Minibinder design against diaminopimelate epimerase

The site on diaminopimelate epimerase from Pseudomonadota poses a problem of mixed chemistry. Loops and a short helix place acidic and basic side chains beside nonpolar ones, so a binder must cover the greasy surface without stranding a charge. Nothing here is assayed: all structures and effects on binding are model predictions.

Target sequence: MRIGIVKCHGSGNDFPMIDGRQVTMTDDYWSGVAVALADRAGPVGGDGLLVLTSGGGGDFGMRMWNPDGSEAETCLNGLRCVARWGMEQHAFLTADVKLKTSSARVARVDDLAPGVATIREEVGPADLQLSYWPMNIGQDELVDEVCDRLPSTRAFTAIGMPNPHLVAFVDRIDDAELEAIGRFCEGRPRVLPNRANVSFVELRGTSDLFVRTFERGVGLTNSCGSAMAAAAYAACLTGRRAYDAPMTVYNAGGLVRATADGGGDVAIEGNATFEWRGEIEVDPARETARDLEIIERYEDEVAAWDAVVEGMVVPPRSDMPDGPLSTATSQQAGKSSYLSPEGERGGRGGRGGKISWDGFSAVTPGSIGKE

Starting binder, a helical design of 74 residues: MKSEKSKLLEGEEEFPPEERLKRRLMLFRAHVENRLEDIEEGDPDSEEFKLEMKIYLELFAIQIKEMLEIAKEI

The predicted pose of the binder on its target:
Amino acid sequence: MRIGIVKCHGSGNDFPMIDGRQVTMTDDYWSGVAVALADRAGPVGGDGLLVLTSGGGGDFGMRMWNPDGSEAETCLNGLRCVARWGMEQHAFLTADVKLKTSSARVARVDDLAPGVATIREEVGPADLQLSYWPMNIGQDELVDEVCDRLPSTRAFTAIGMPNPHLVAFVDRIDDAELEAIGRFCEGRPRVLPNRANVSFVELRGTSDLFVRTFERGVGLTNSCGSAMAAAAYAACLTGRRAYDAPMTVYNAGGLVRATADGGGDVAIEGNATFEWRGEIEVDPARETARDLEIIERYEDEVAAWDAVVEGMVVPPRSDMPDGPLSTATSQQAGKSSYLSPEGERGGRGGRGGKISWDGFSAVTPGSIGKE
Amino acid sequence: MKSEKSKLLEGEEEFPPEERLKRRLMLFRAHVENRLEDIEEGDPDSEEFKLEMKIYLELFAIQIKEMLEIAKEI
Repeated sequence: MRIGIVKCHGSGNDFPMIDGRQVTMTDDYWSGVAVALADRAGPVGGDGLLVLTSGGGGDFGMRMWNPDGSEAETCLNGLRCVARWGMEQHAFLTADVKLKTSSARVARVDDLAPGVATIREEVGPADLQLSYWPMNIGQDELVDEVCDRLPSTRAFTAIGMPNPHLVAFVDRIDDAELEAIGRFCEGRPRVLPNRANVSFVELRGTSDLFVRTFERGVGLTNSCGSAMAAAAYAACLTGRRAYDAPMTVYNAGGLVRATADGGGDVAIEGNATFEWRGEIEVDPARETARDLEIIERYEDEVAAWDAVVEGMVVPPRSDMPDGPLSTATSQQAGKSSYLSPEGERGGRGGRGGKISWDGFSAVTPGSIGKE
Repeated sequence: MKSEKSKLLEGEEEFPPEERLKRRLMLFRAHVENRLEDIEEGDPDSEEFKLEMKIYLELFAIQIKEMLEIAKEI
């Protein structure tokens, strides 16, 4: 079956995207298409498949499949791509997008940088109740607290957005520590029988954040949209950042703008970059694809996003002086005192397309999870 | 209401290093006790159990390093 596709990404989380309104397929066929097209050893590759659908009560809809053919609930990075595509086809500046079990309000907004198509998406409300996860610690909420049931000395804030996020503010992110806590949570311990995402967050400058996330079911990733929303809300909830004020949230895959309100809603504004469009022959039953024909490459858009990532200067850690060797040792969270005495210099080093806080480049933006 | 153990590190920057170390040792003891409970209930032949053992030791090593940094102030 020959299908038109657009290759796209949000914050480096990349996908083949199909207009499913022009094709009648069952969920089983979409599952097979996802395995075929997301296979990075095949002609396309990606972190999953995005399908633009009929609205069913919204202006249009989105469905998403993981590379293993299972259906995903949602992905904020992917939603920005579908939202851009659907809004452009209908000449809309705002839309209500029907998701599998929910809906999302989206808007085209001013570009983050010249030539970077930017979409706002509304996320939330945040849910602090632990019983839904569950997180079994004998209390209703966990807000900026050391939890003895987690083998960690970090203070965590537990936020549903709507998936479960454990967020810790640290002076300096240690990827090995984050991975160890994340792998503990992946083991379905009695405290977290359904696991959780784990994020470490650095305060940067006066209003910004740098986030690393170990995603549930995925591992350490370059970008996770719901984790960035949870981090932004946690920063406001714990008094580290102001509600109703935009902040830039940086990660290894790029940046978004985030604004959290006191009711628990978060507006995320991020890129929706199209890389190319083409046609391909897909055999969903065999889970294979062949004969990719690229019709158009969006080289200006790719270059615009590459310039953002390559030109990005992540603000210094909150209590760093202006020197390149200075590191953050304190923060706004005076009620919690887990700051390390010294940090390392942050910021970009090396080649473009990636954020590096100690000269280290991420291997691929496409390793981002689906939650 | 927070558990008594969840309060161990609350405000710890205001304590002398000896008290900070003591509180971290008490929390570390709780983590070891929780792990021993997991071991008693786990299947020692399962791959999940073997992986959890290694992960706990990695996390314990991180906590020991933090306590060693505090000890330098004594």

Each variant is made from, and compared with, the best design so far, called the incumbent. Mutations always refer to the binder.

Variant 1. E13Y/E37Y is predicted to yield a much looser binder. Binder Glu13, in a loop, has no stable contact, while Glu37 in helix 2 forms a salt bridge with target Arg149. Tyrosine cannot supply that charge, but the variant has no reliable pose, so neither mutation can be singled out. The starting design remains the incumbent.

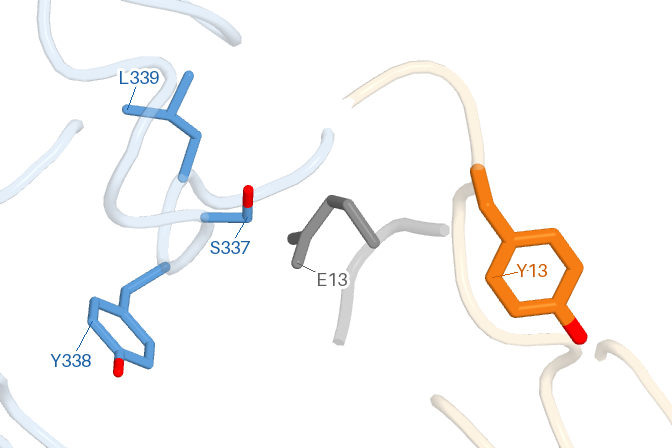
E13Y overlaid on the earlier pose near target Ser337, Tyr338 and Leu339, with the old side chain gray, the new one orange and target residues blue. Throughout, dashed lines are the polar contacts of just the one model drawn; the text follows the consensus of the predictions, so the two can differ.

Variant 2. Carrying I55V/E66D, the binder forms a predicted interaction that roughly matches the incumbent's. In helix 3, Val55 rests on target Arg183 and Phe184 as isoleucine does. The shorter Asp66 gives up the hydrogen bond to target Thr153, but also the close approach to the like-charged target Glu177, and these effects may cancel. Neither mutation is kept.

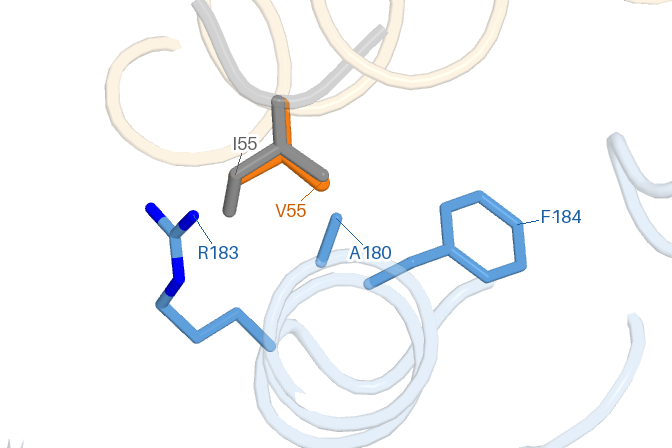
I55V beside target Ala180, Arg183 and Phe184.

Variant 3. The computed affinity conferred by E41D/Y56E trails the incumbent's by a wide margin. Shortening binder Glu41 in helix 2 breaks its salt bridge with target Arg190. Tyr56 in helix 3 lies against target Pro151 and Phe184, whereas glutamate keeps only the proline and probably pays for placing a charge on nonpolar surface. The pose shifts, and new polar contacts with target Glu145, Asp148 and Arg190 do not compensate. The pair is dropped.

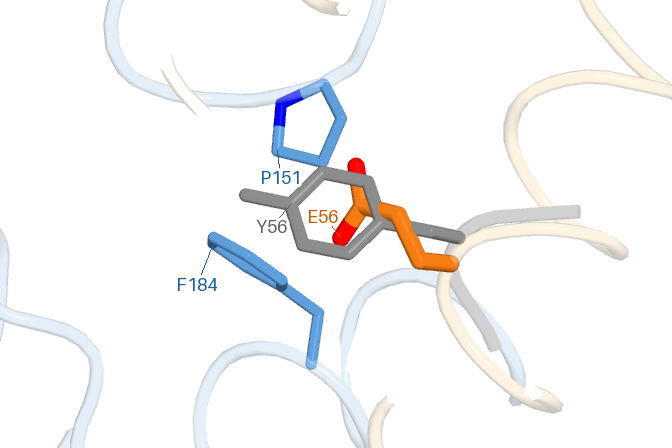
Y56E beside target Pro151 and Phe184.

Variant 4. If L9I/L51W is introduced, predicted binding stays about the same. In helix 1, Ile9 preserves leucine's packing against target Val146 and Thr153. In helix 3, where Leu51 has no lasting contact, tryptophan reaches target Arg183 and Gly187 and hydrogen-bonds to the Arg183 backbone. The added contact brings no net gain, and the incumbent stands.

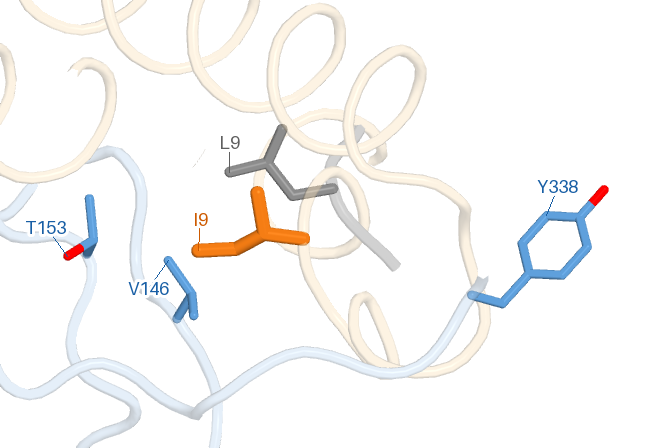
L9I with target Val146, Thr153 and Tyr338.

Variant 5. Introducing K5R/E66D keeps the modelled affinity about level. Arg5 in helix 1 leans on target Asp148 just as lysine does. Asp66 again only grazes target Thr153, and binder Asn34 stops packing against target Arg149. A second neutral result with E66D suggests that the hydrogen bond from position 66 is dispensable. Nothing is carried forward.

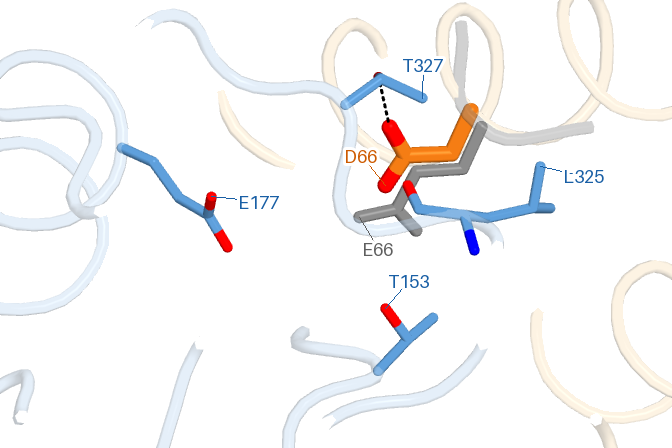
E66D with target Thr153, Glu177, Leu325 and Thr327.

Variant 6. The K2I/L27I form is predicted to grip the target far less tightly. In the incumbent, Lys2 lies against target Glu145, and Leu27 in helix 2 against target Val146, Asp148 and Thr153. No dependable pose emerges for the variant. Losing a positive charge beside an acid could be responsible, as could beta-branching within a packed helix. Both mutations are discarded.

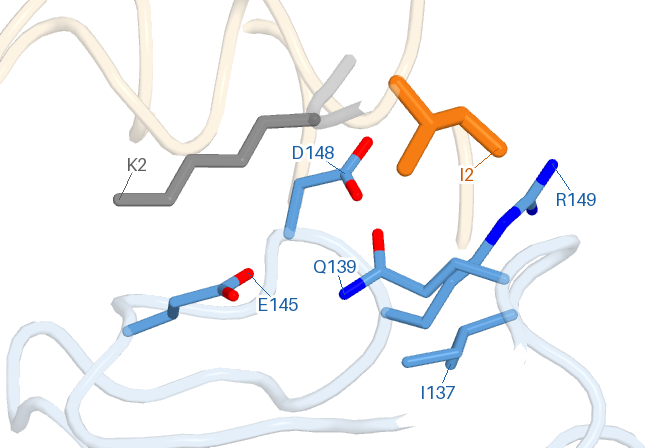
K2I overlaid on the earlier pose near target Gln139, Glu145 and Asp148.

Variant 7. S6A/R24H/R35K, applied to the incumbent, yields a much weaker predicted binder. Binder Ser6 in helix 1 only brushes target Val146. In helix 2, Arg24 brushes target Thr153 and Arg35 has no persistent partner. These faint contacts do not explain why the variant finds no convincing pose, and it is set aside.

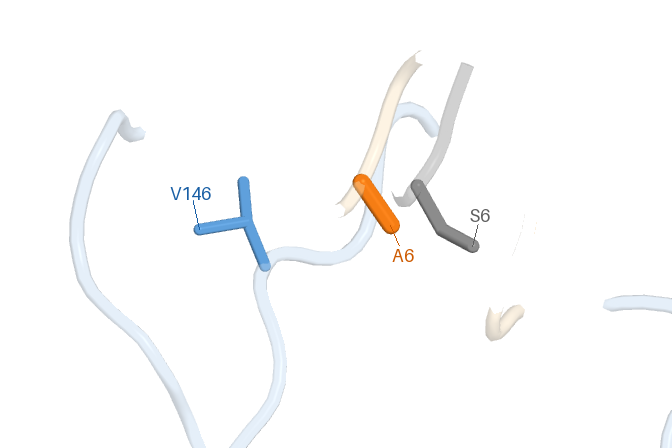
S6A beside target Val146.

Variant 8. With E12A/N34S, the modelled interaction is far weaker than the incumbent's. Binder Glu12 is a loop residue away from steady contact, but Asn34 in helix 2 hydrogen-bonds to target Arg149 and the Asp148 backbone. Serine may be too short to reach them, although with two mutations and no reliable pose this remains an inference. The incumbent is unchanged.

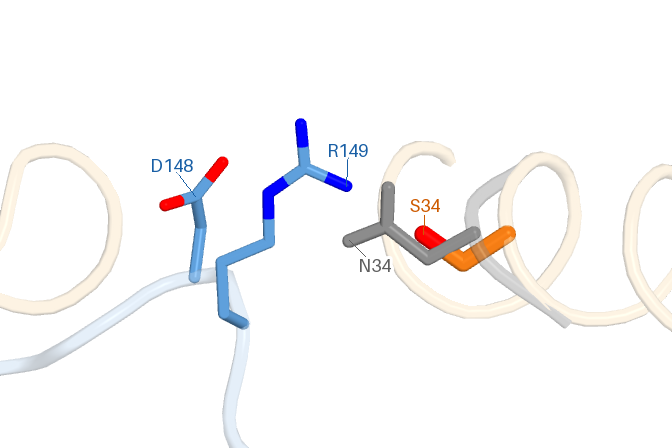
N34S overlaid on the earlier pose near target Asp148 and Arg149.

Variant 9. The predicted affinity conferred by G11N/E52M exceeds the incumbent's. Binder position 11, in a loop, makes no stable contact before or after. In helix 3, Glu52 scarcely meets target Gly187, while methionine settles against both Gly187 and Phe184. A flexible nonpolar chain beside an aromatic ring is the likelier source of the gain, though it is not tested alone. The pose shifts, and binder Asp38 and Glu41 lose their salt bridges to target Arg190. This variant becomes the incumbent.

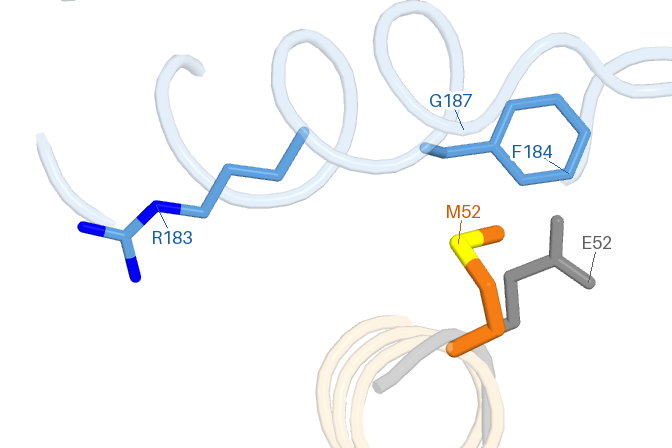
E52M with target Arg183, Phe184 and Gly187, the old binder overlaid on the new pose.

Variant 10. If L9W/L27R is introduced, binding is expected to weaken sharply. Binder Leu9 sits on target Val146 and Thr153, and Leu27 now rests only on target Asp148. Arginine might seem a natural partner for that acid, yet the variant cannot be placed reliably. Either larger side chain may crowd the interface, and neither is kept.

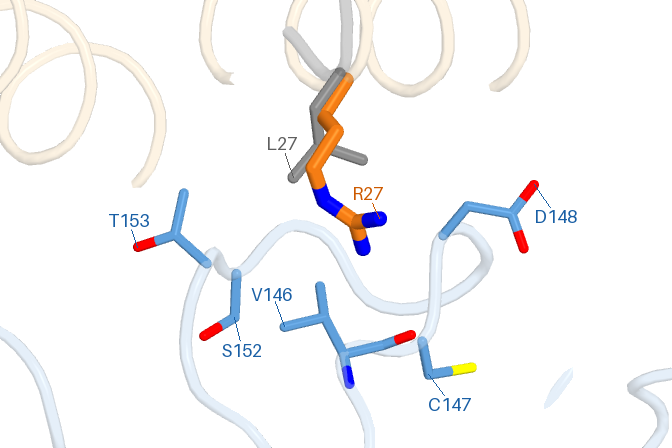
L27R overlaid on the earlier pose near target Val146, Asp148 and Thr153.

Variant 11. Introducing L9T/A61R greatly lowers the computed affinity. Threonine offers less nonpolar surface than Leu9 to target Val146 and Thr153, while Ala61 in helix 3 has no regular contact to lose. No trustworthy pose results. Suspicion falls on position 9, though an indirect effect of Arg61 is possible, and the incumbent stays.

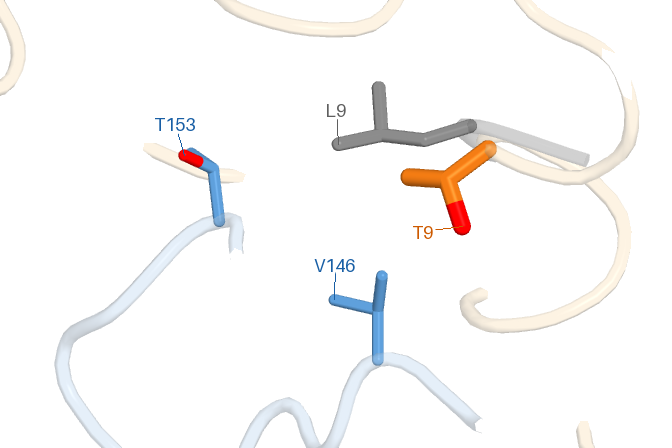
L9T overlaid on the earlier pose near target Val146 and Thr153.

Variant 12. The L9E/E58R/E66A form holds the target far less tightly in the prediction, with no settled pose. A charge replaces the leucine that covers target Val146 and Thr153. Binder Glu58, which skims target Ala180, reverses its charge, and Ala66 cannot hydrogen-bond to Thr153. Across the variants at position 9, only isoleucine is tolerated, which suggests a need for a medium aliphatic side chain, although each comes with other mutations. All three changes are dropped.

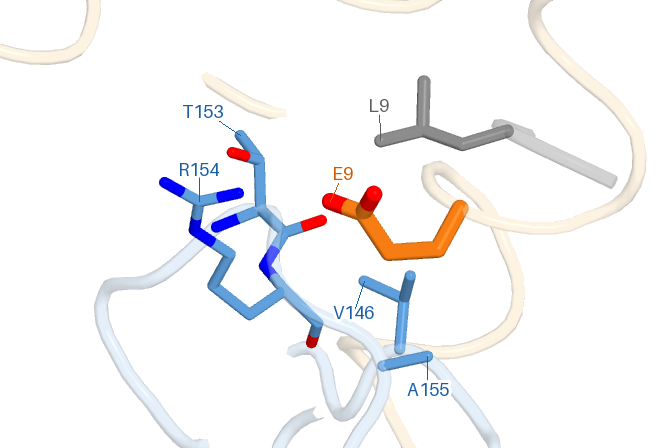
L9E overlaid on the earlier pose near target Val146, Thr153, Arg154 and Ala155.

Variant 13. M1T/R24S/H31Q is predicted to give a much looser binder. Binder Met1 and Arg24 make only glancing contact with target Gln139 and Thr153, respectively. His31 in helix 2 packs against target Asp148, Pro151 and Ser152 and hydrogen-bonds to the Leu150 backbone. Glutamine lacks its flat ring, a plausible reason that no firm pose is found. However, Arg24 also changes in variant 7, so a role for it cannot be excluded. The incumbent is retained.

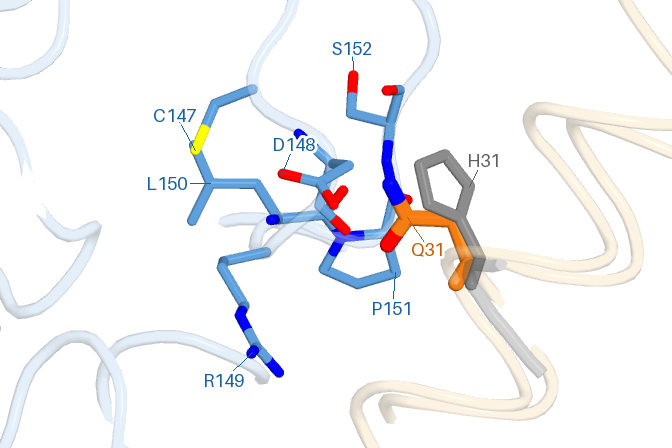
H31Q overlaid on the earlier pose near target Asp148, Leu150, Pro151 and Ser152.

Variant 14. Carrying D38E/I55G, the binder forms a stronger predicted interaction than the incumbent. In helix 2, Asp38 hardly reaches target Phe184 and Arg190, whereas the longer glutamate lies against Arg190 and hydrogen-bonds to its backbone. Gly55 gives up most of isoleucine's packing on target Arg183 and Phe184. The pose shifts: binder Glu41 regains its salt bridge to Arg190, and Glu48 meets target Gly187 and Arg188, while Glu37 and Arg35 lose their bonds to target Arg149. Removing bulk may let helix 3 reseat, but the two mutations share the credit. Both pass into the new incumbent.

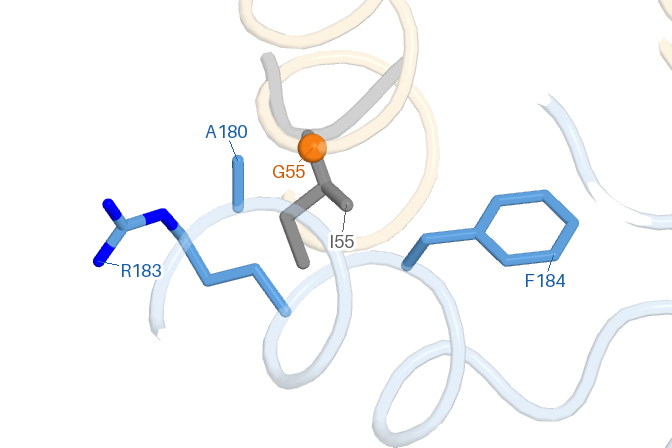
I55G with target Ala180, Arg183 and Phe184, the old binder overlaid on the new pose.

Variant 15. The modelled affinity conferred by K5L/N34D/K54E surpasses the incumbent's. Binder Leu5 keeps lysine's packing on target Asp148. Asp34, similar in size to asparagine, trades a hydrogen bond to the Asp148 backbone for a salt bridge with target Arg149. In helix 3, Lys54 presses against the like-charged target Arg183, and glutamate removes that repulsion while making little contact itself. The pose shifts and binder His31 leaves Asp148. Better charge matching probably explains the gain, though no mutation is isolated. All three are kept.

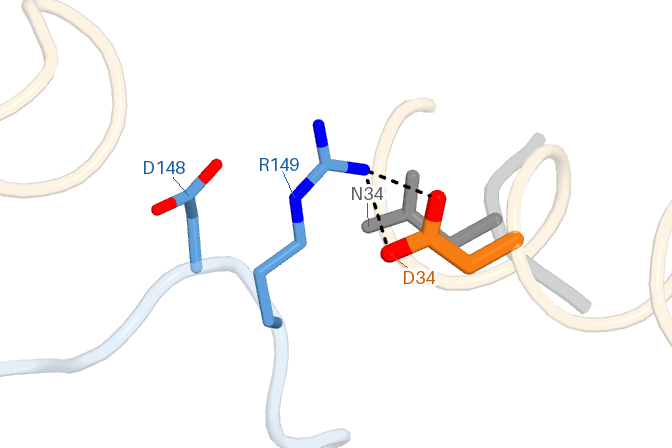
N34D beside target Asp148 and Arg149.

The best design overall is variant 15, which carries K5L/G11N/N34D/D38E/E52M/K54E/I55G. It is predicted to bind far better than the start, with a confidently modelled interface.

Final sequence: MKSELSKLLENEEEFPPEERLKRRLMLFRAHVEDRLEEIEEGDPDSEEFKLMMEGYLELFAIQIKEMLEIAKEI

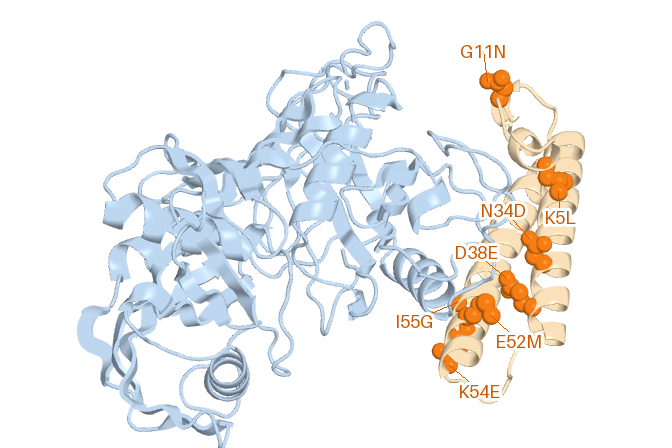
The final complex, with the target pale blue, the binder pale orange and side chains that differ from the start as orange spheres.

The predictions favor a nonpolar center on target Pro151, Ala180, Ile181 and Phe184, covered by an aromatic residue at binder position 56, leucine at 59 and methionine at 52. Along the target loop from Val146 to Thr153, they favor leucine or isoleucine at binder position 9, leucine at 27 and histidine at 31. His31 and Gln63 also hydrogen-bond to that loop's backbone.

Around this center, the predictions favor acids facing the target's arginines. Binder Asp34 pairs with Arg149, Glu37 and Glu41 with Arg190, and Glu48 with Arg188. Individual salt bridges come and go as the pose shifts, so overall charge matching seems to matter more than any one pair. Position 55 needs no bulk, and position 66 tolerates a shorter acid.

The changes to avoid, all inferred from combined mutations, are a charge at binder position 56, a polar or oversized residue at 9, replacement of Leu27 or His31, a very short side chain at 34, and a positive charge at 54 beside target Arg183.